Interviewer: The starting design is a nanobody against an AbrB family transcriptional regulator from Pandoraea.

The target sequence: MMAVRSLSNTGDFMSSLKFVHRGCAVDIEIRARTMLWDITIEITPFDGVELITPFGPRKLKWPRTQEFAVLQNALVDEVCEAIDRRLVGG

The starting nanobody: QVQLVESGGGLVQPGGSLRLSCVDSRSSSGYYIMNWYRQAPGKERELVAALQPGGSTAYADSVKGRFTISRDNAKNTVYLQMRDLKPEDTAVYYCNLQGPLFSDDSPWGQGTQVTVSS

Backbone model:
């Protein structure tokens, strides 16, 4: 299966990142606050994709200790790695 | 399991200094973001300082140049050094560990009161 990534960045106060990784649709929303990123992550497997443990919706507050691009790359890497670990057949 | 204990709060006059400590009973702090939050009466809890495992920090604008977050891994302790304290800094200060993205483990301490009054 080919992994496809696409980015949608709507501007000044909120960013949306949507992509597909190994049959799972990923939707990451990042909202800027004064000192925090408010992050929402949803991962939805397509038909025929089985996870050892399903992902629930994930909301977290992440300190703004890093540039946005560094945060974004880290989020993508962590999500992809989490999907890889939970795929049945591994 | 994680247990956080804050200490070092107290009553201080404006311009004074305090150092808050947060002891993590586990030796896991090297993998977590270490945060200090504060909550003043009638206000929402706000992030004051954060320290990444790699050493990067962030501070609220209201405390930049006055507060310094640091850690001593050998003692599993995170510090918040507060200098030039102002009445606006009066709050209960909480430490918080923030784990990996898909971990539900993000413990809080009980808080330590800081009161800045003349």
């Amino acid at each position: 299966m080919m992994a496809v990534r696409s980015l949608s960045n709507t501007g000044d106060f909120m960013s949306s990142l949507k992509f597909v990784h190994r049959g799972c649709a990923v939707d990451i929303e990042i909202r800027a606050r004064t000192m925090l990123w408010d992050i929402t992550i949803e991962i939805t497997p397509f038909d025929g994709v089985e996870l050892i443990t399903p992902f629930g919706p994930r909301k977290l507050k992440w300190p703004r200790t890093q540039e946005f691009a560094v945060l974004q790359n880290a989020l993508v890497d962590e999500v992809c790695e989490a999907i890889d670990r939970r795929l049945v057949g591994g | 399991q994680v247990q956080l204990v804050e200490s070092g709060g107290g009553l201080v006059q404006p311009g004074g200094s305090l150092r808050l400590s947060c002891v993590d009973s586990r030796s896991s702090s090297g993998y977590y973001i270490m945060n200090w939050y504060r909550q003043a009466p009638g206000k929402e809890r706000e992030l004051v300082a954060a320290l990444q495992p790699g050493g990067s920090t962030a501070y609220a604008d209201s405390v930049k140049g006055r507060f310094t977050i640091s850690r001593d891994n050998a003692k599993n302790t995170v510090y918040l050094q507060m200098r030039d304290l102002k009445p606006e800094d009066t709050a209960v200060y909480y430490c918080n560990l923030q784990g990996p993205l898909f971990s539900d483990d993000s413990p809080w301490g009980q808080g330590t009161q800081v009161t800045v009054s003349s």

How does it sit?

Designer: Every structure and binding effect here is computed, and none is measured. Numbering is sequential along each chain. The binder's CDR3 sets Phe102 between the target's strands and a helix, while its CDR1, CDR2 and framework cover target Trp62, Pro63, Thr65, Met35 and Leu36. Each design is compared with the reference, the best one so far.

Interviewer: Would ordering Phe102Val give me a better binder?

Designer: No, a worse one is predicted, so the start remains the reference. Phe102 rests against target Ile41, Ile43, Phe55, Val79 and Ala82. The variant has no reliable pose, but valine is probably too small to fill that hydrophobic pocket.

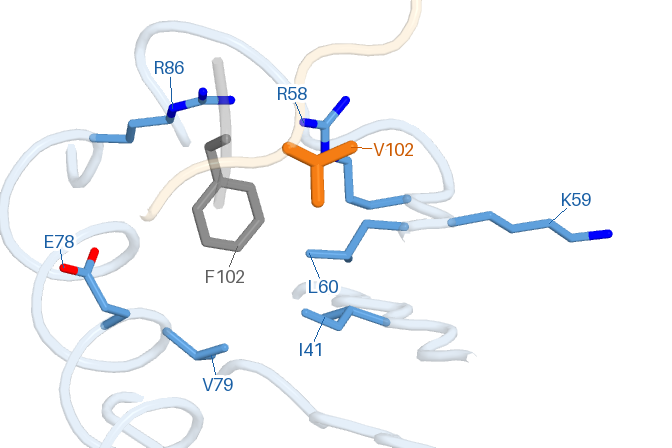
Phe102Val overlaid on the earlier pose near target Ile41 and Val79, with the old side chain gray, the new one orange and target residues blue. Dashes in these pictures mark polar contacts in a single prediction; a bond that most other predictions lack is treated as absent in the text.

Interviewer: Is Leu101Tyr with Asp104Asn tolerated without loss of affinity?

Designer: No, predicted affinity falls, and neither is kept. In CDR3, Leu101 lies against target Leu60, Trp62, Leu75 and Glu78, and Asp104 forms a salt bridge with target Arg58. The new pose is uncertain. Tyrosine may crowd the site, and asparagine lacks the charge for that bridge.

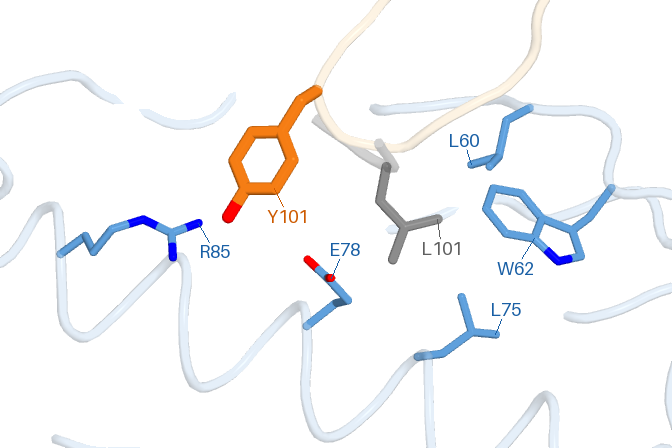
Leu101Tyr overlaid on the earlier pose near target Leu60, Trp62 and Leu75.

Interviewer: Do Tyr59His, Gly99Asp, Ser103Asn and Asp104Glu make the binder stickier?

Designer: No, it is modelled as less sticky, so the reference stands. Binder Tyr59 only grazes target Met35 and Gly99 has no lasting contact, whereas Ser103's backbone and Asp104 hold target Arg58. Glutamate's extra length might misplace the charge, but with several changes and no dependable pose, the cause is unresolved.

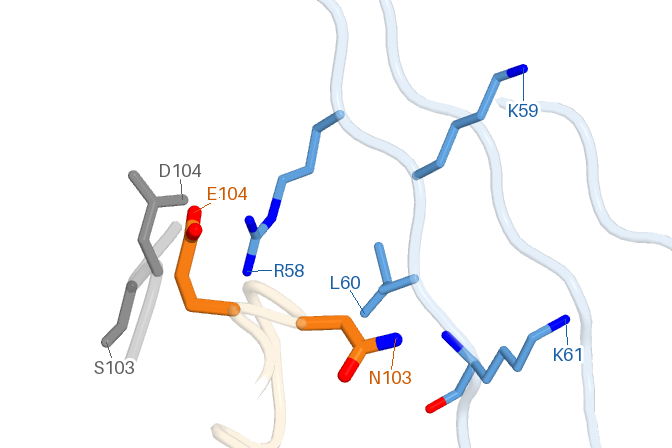
Ser103Asn and Asp104Glu overlaid on the earlier pose near target Arg58 and Lys59.

Interviewer: Does the Leu101Pro variant bind more tightly than the reference?

Designer: Yes, it is predicted to bind more tightly and becomes the reference. Proline keeps the backbone hydrogen bond to target Arg58 and the packing on Leu60, Trp62 and Glu78, but gives up Leu75. The contacts don't explain the gain. Perhaps proline's ring, which restricts the backbone, steadies CDR3 in its bound shape.

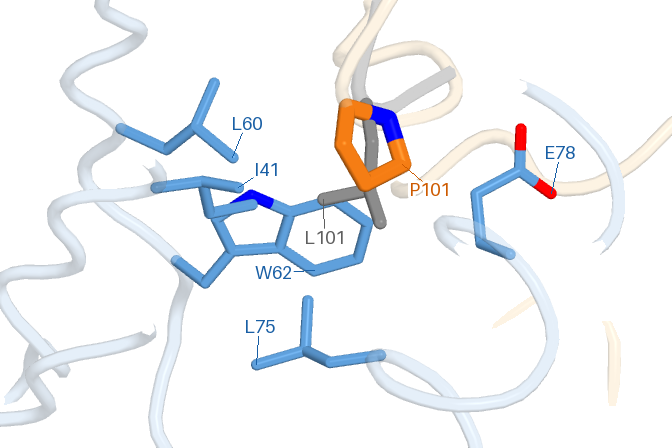
Leu101Pro beside target Leu60, Trp62, Leu75 and Glu78.

Interviewer: Would Asn35Gln, Ala58Ser, Pro100Tyr and Pro101Ile give me a better binder?

Designer: No, the prediction is much worse, and all are dropped. Binder Asn35 brushes target Pro63, binder Ala58 meets target Thr65, and Pro100 skims target Trp62 and Glu78. No trustworthy pose emerges. Removing the neighbouring prolines could loosen CDR3, though no single change can be blamed.

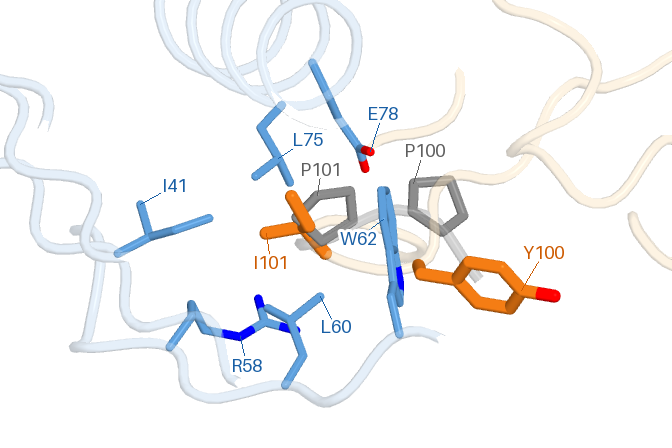
Pro101Ile and Pro100Tyr near target Leu60, Trp62 and Glu78.

Interviewer: Are Ile33Val, Gln98Met, Pro101Thr and Ser103Tyr tolerated together?

Designer: No, computed affinity drops sharply, so we keep the reference. In CDR1, Ile33 covers target Trp62 and Pro63, and valine offers less surface. Gln98 hydrogen-bonds to the backbone of target Lys61, which methionine's side chain cannot do in the same way. Pro101 goes too, and tyrosine adds bulk near target Arg58. The pose is unreliable, and any of these could contribute.

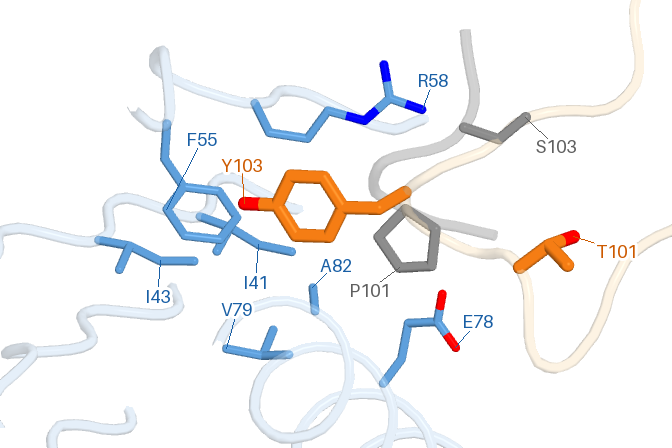
Ser103Tyr and Pro101Thr near target Phe55, Arg58 and Glu78.

Interviewer: Do Ala50Thr and Ser103Pro make it stickier?

Designer: No, it is expected to be far less sticky, and both are discarded. Ala50 in CDR2 sits against target Pro63, where a branched side chain may not fit. Ser103 only brushes target Arg58 in the reference, but proline would constrain its backbone and remove an amide hydrogen. Lacking a firm pose, both explanations are tentative.

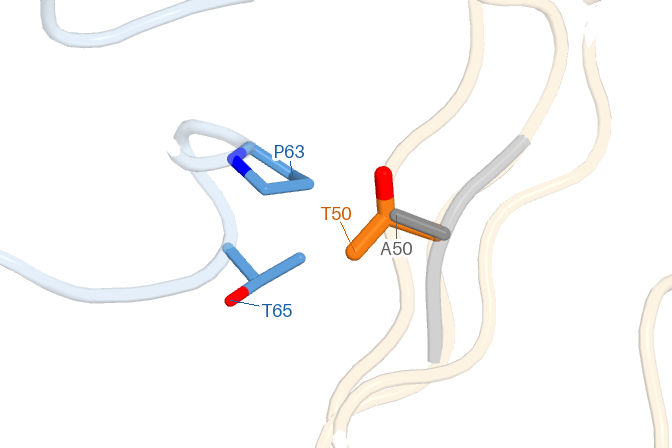
Ala50Thr overlaid on the earlier pose near target Pro63 and Thr65.

Interviewer: Does Phe102Gln bind more tightly?

Designer: No, predicted binding is far weaker, and phenylalanine stays. Its ring fills the hydrophobic pocket and also lies against target Arg58. The variant cannot be placed with confidence, but a polar amide would pay to shed water there. Together with valine, this suggests the pocket needs both size and nonpolar surface.

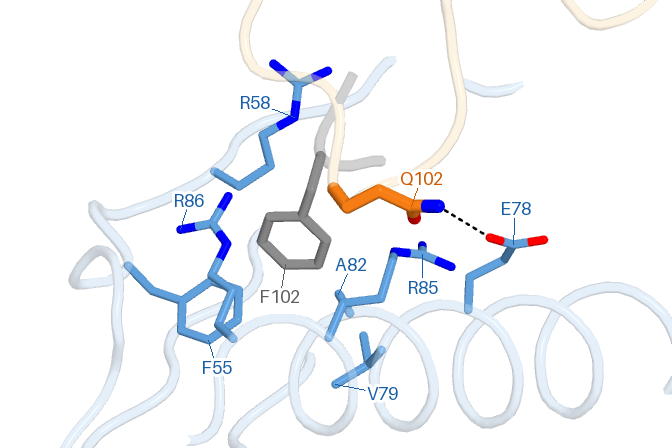
Phe102Gln near target Phe55, Arg58, Val79 and Ala82.

Interviewer: Would ordering Ile33Tyr get me a better binder?

Designer: Yes, a better one is predicted, and it becomes the reference. Tyrosine keeps target Trp62 and Pro63 and reaches Thr65. Next door, binder Tyr32 now packs against target Trp62 and Glu78 and hydrogen-bonds to the latter, while Gln98 loses its contact with Trp62. An aromatic face plausibly suits the tryptophan and proline rings, and Tyr32 may share in the gain.

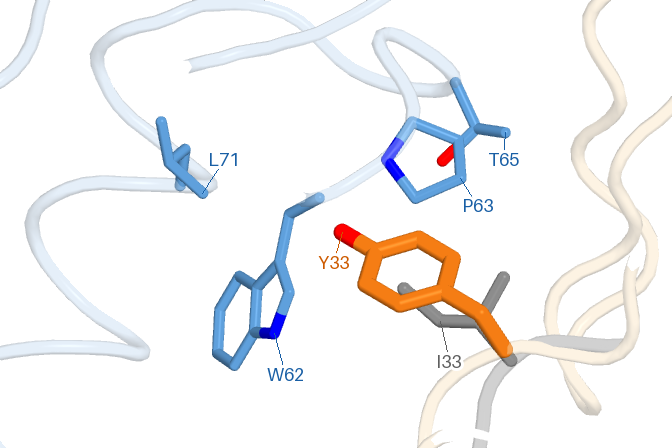
Ile33Tyr beside target Trp62, Pro63 and Thr65.

Interviewer: Is Ala58Lys tolerated?

Designer: No, a large loss of affinity is predicted, so it is rejected. Binder Ala58 in CDR2 touches target Thr65, and lysine leaves the pose in doubt. Its positive charge may be unwelcome near target Arg64 and the nonpolar Met35.

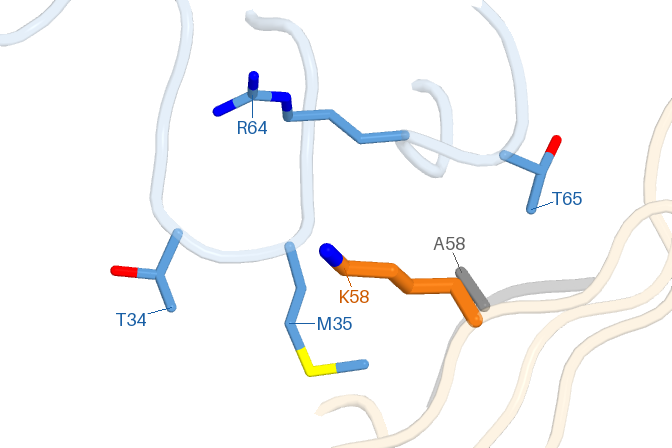
Ala58Lys near target Met35, Arg64 and Thr65.

Interviewer: Do Asn35Leu, Pro100Lys, Phe102Glu and Ser103Glu make it stickier?

Designer: No, it is modelled as much less sticky, and the reference is unchanged. Binder Asn35, Pro100 and Ser103 make only glancing contacts, with target Pro63, Glu78 and Arg58 respectively. No convincing pose appears. Putting a charge into Phe102's hydrophobic pocket is the likeliest problem, although that change isn't isolated.

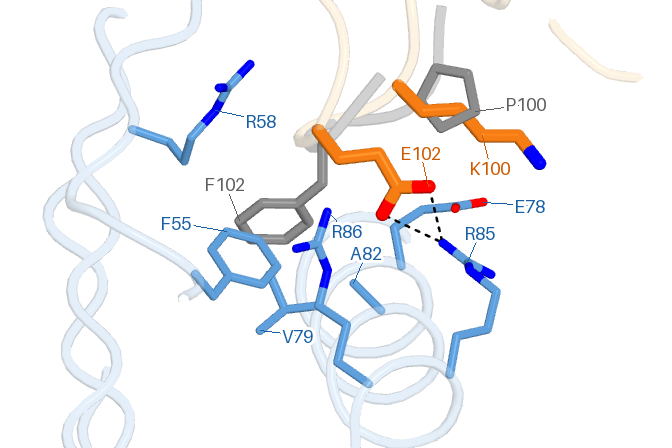
Phe102Glu and Pro100Lys near target Phe55, Glu78 and Val79.

Interviewer: Does Tyr32Glu with Phe102Val bind more tightly?

Designer: No, computed binding is much weaker, and neither carries forward. The pose is again uncertain. Valine at 102 already fares worse alone. Glutamate at 32 would also replace the ring against target Trp62 and bring a like charge toward target Glu78, tyrosine's hydrogen-bond partner.

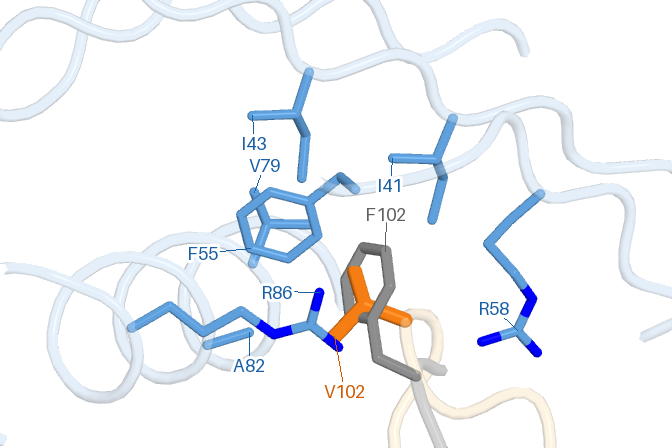
Phe102Val near target Ile41, Ile43, Phe55 and Val79.

Interviewer: Would Pro53Arg with Ala58Ile give me a better binder?

Designer: Yes, the prediction improves, making this the reference. Position 53 in CDR2 has no stable contact before or after, while Ile58 extends from target Thr65 to Met35 and Arg64. Binder Ala60 gains packing on target Met35, and Ser56 a hydrogen bond to Thr65. In exchange, Tyr33 leaves Thr65, and Gln52 loses its hydrogen bonds to target Thr65 and Gln66. Nonpolar bulk at 58 seems to suit this patch where lysine does not, but Arg53 may contribute too.

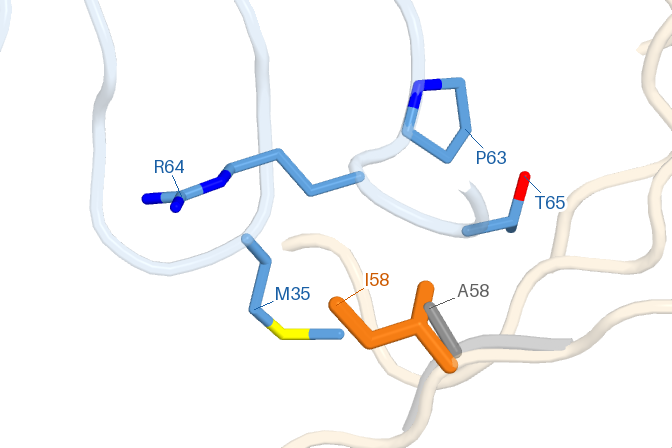
Ala58Ile beside target Met35, Arg64 and Thr65.

Interviewer: Are Ser28Ile and Ser56Gly tolerated?

Designer: Yes, with predicted affinity about unchanged, so the reference stays. Binder position 28 makes no lasting contact either way. Glycine gives up Ser56's hydrogen bond and most of its packing with target Thr65, while Tyr33 regains contact there. That might compensate, or the bond may be worth little.

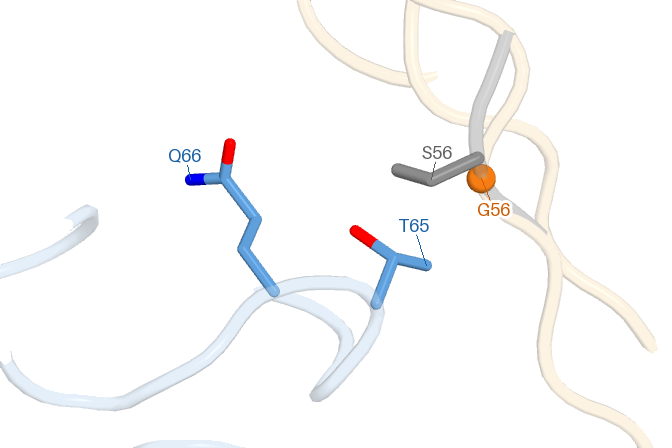
Ser56Gly beside target Thr65 and Gln66.

Interviewer: Do Ser28Ile, Gln52Ser, Gly54Asp and Pro100Gly make it stickier?

Designer: Yes, it is predicted to be stickier, and all of them enter the reference. Ile28 still has no steady partner. Ser52 keeps target Thr65 but lets go of Gln66, which Asp54 just grazes. Gly100 brushes target Trp62 where proline brushed Glu78, and Pro101 loses target Leu60. These contacts don't account for the improvement, though the loops may settle more comfortably.

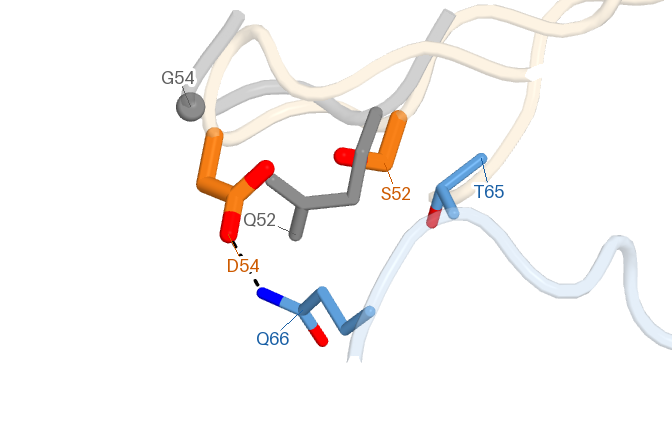
Gln52Ser and Gly54Asp beside target Thr65 and Gln66.

Interviewer: Does Ser56Gly alone bind more tightly?

Designer: No, modelled binding is essentially unchanged, and serine stays. Ser56 packs against target Thr65 and hydrogen-bonds to its side chain and backbone, whereas glycine hardly reaches it. Such bonds may do little more than replace bonds to water.

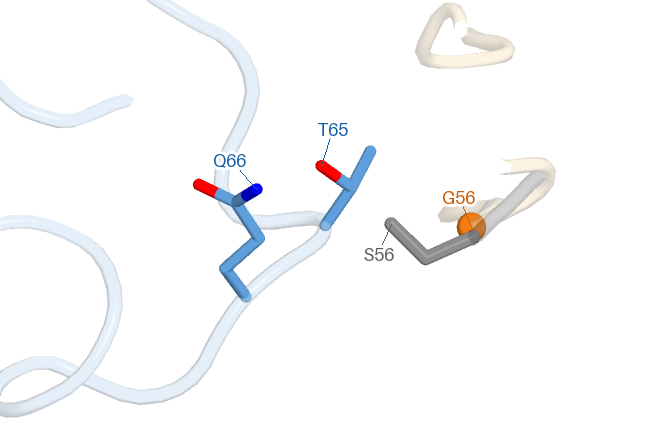
Ser56Gly near target Thr65 and Gln66.

Interviewer: Would ordering Tyr33Phe give me a better binder?

Designer: No, an equivalent one is predicted, so tyrosine remains. Both rings cover target Trp62 and Pro63, which suggests that the ring matters and the hydroxyl is dispensable.

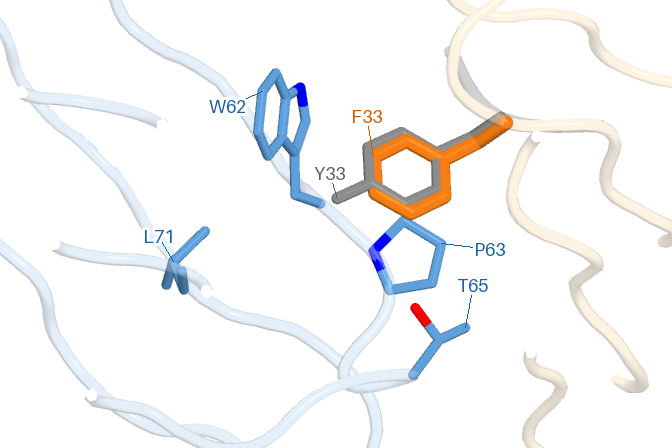
Tyr33Phe beside target Trp62 and Pro63.

Interviewer: Which design is best overall?

Designer: The current reference, which is predicted to bind far better than the start and has a confidently modelled interface. It carries Ser28Ile, Ile33Tyr, Gln52Ser, Pro53Arg, Gly54Asp, Ala58Ile, Pro100Gly and Leu101Pro. In this model, Arg53 forms a salt bridge with target Glu78, absent when arginine is first introduced.

Its sequence: QVQLVESGGGLVQPGGSLRLSCVDSRSISGYYYMNWYRQAPGKERELVAALSRDGSTIYADSVKGRFTISRDNAKNTVYLQMRDLKPEDTAVYYCNLQGGPFSDDSPWGQGTQVTVSS

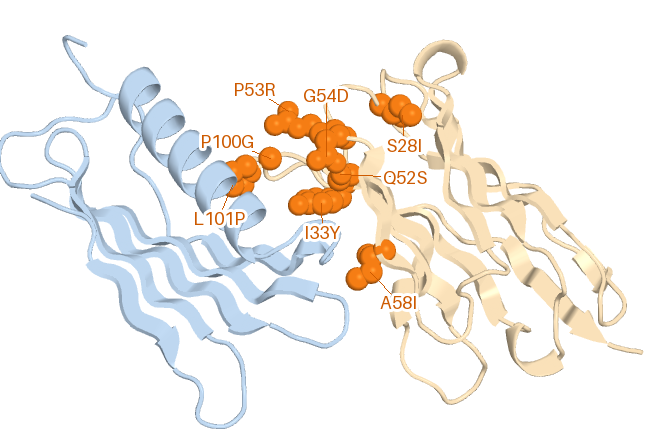
The final complex, with the target pale blue, the binder pale orange and side chains that differ from the start as orange spheres.

Interviewer: What does this target want from a binder?

Designer: The predictions favor a large hydrophobic ring at binder position 102, in the pocket of target Ile41, Ile43, Phe55, Val79 and Ala82, with proline at 101. They favor an aromatic at 33 over target Trp62 and Pro63, and probably nonpolar bulk at 58 beside target Met35.

The best model also keeps Tyr32 on target Glu78, Gln98 on the Lys61 backbone, Asp104 on target Arg58, and Leu47 and a small Ala50 against target Pro63, though none is tested alone. Binder Ser56 appears optional despite its hydrogen bonds. The predictions argue most clearly against lysine at binder position 58 and against smaller or polar side chains at 102.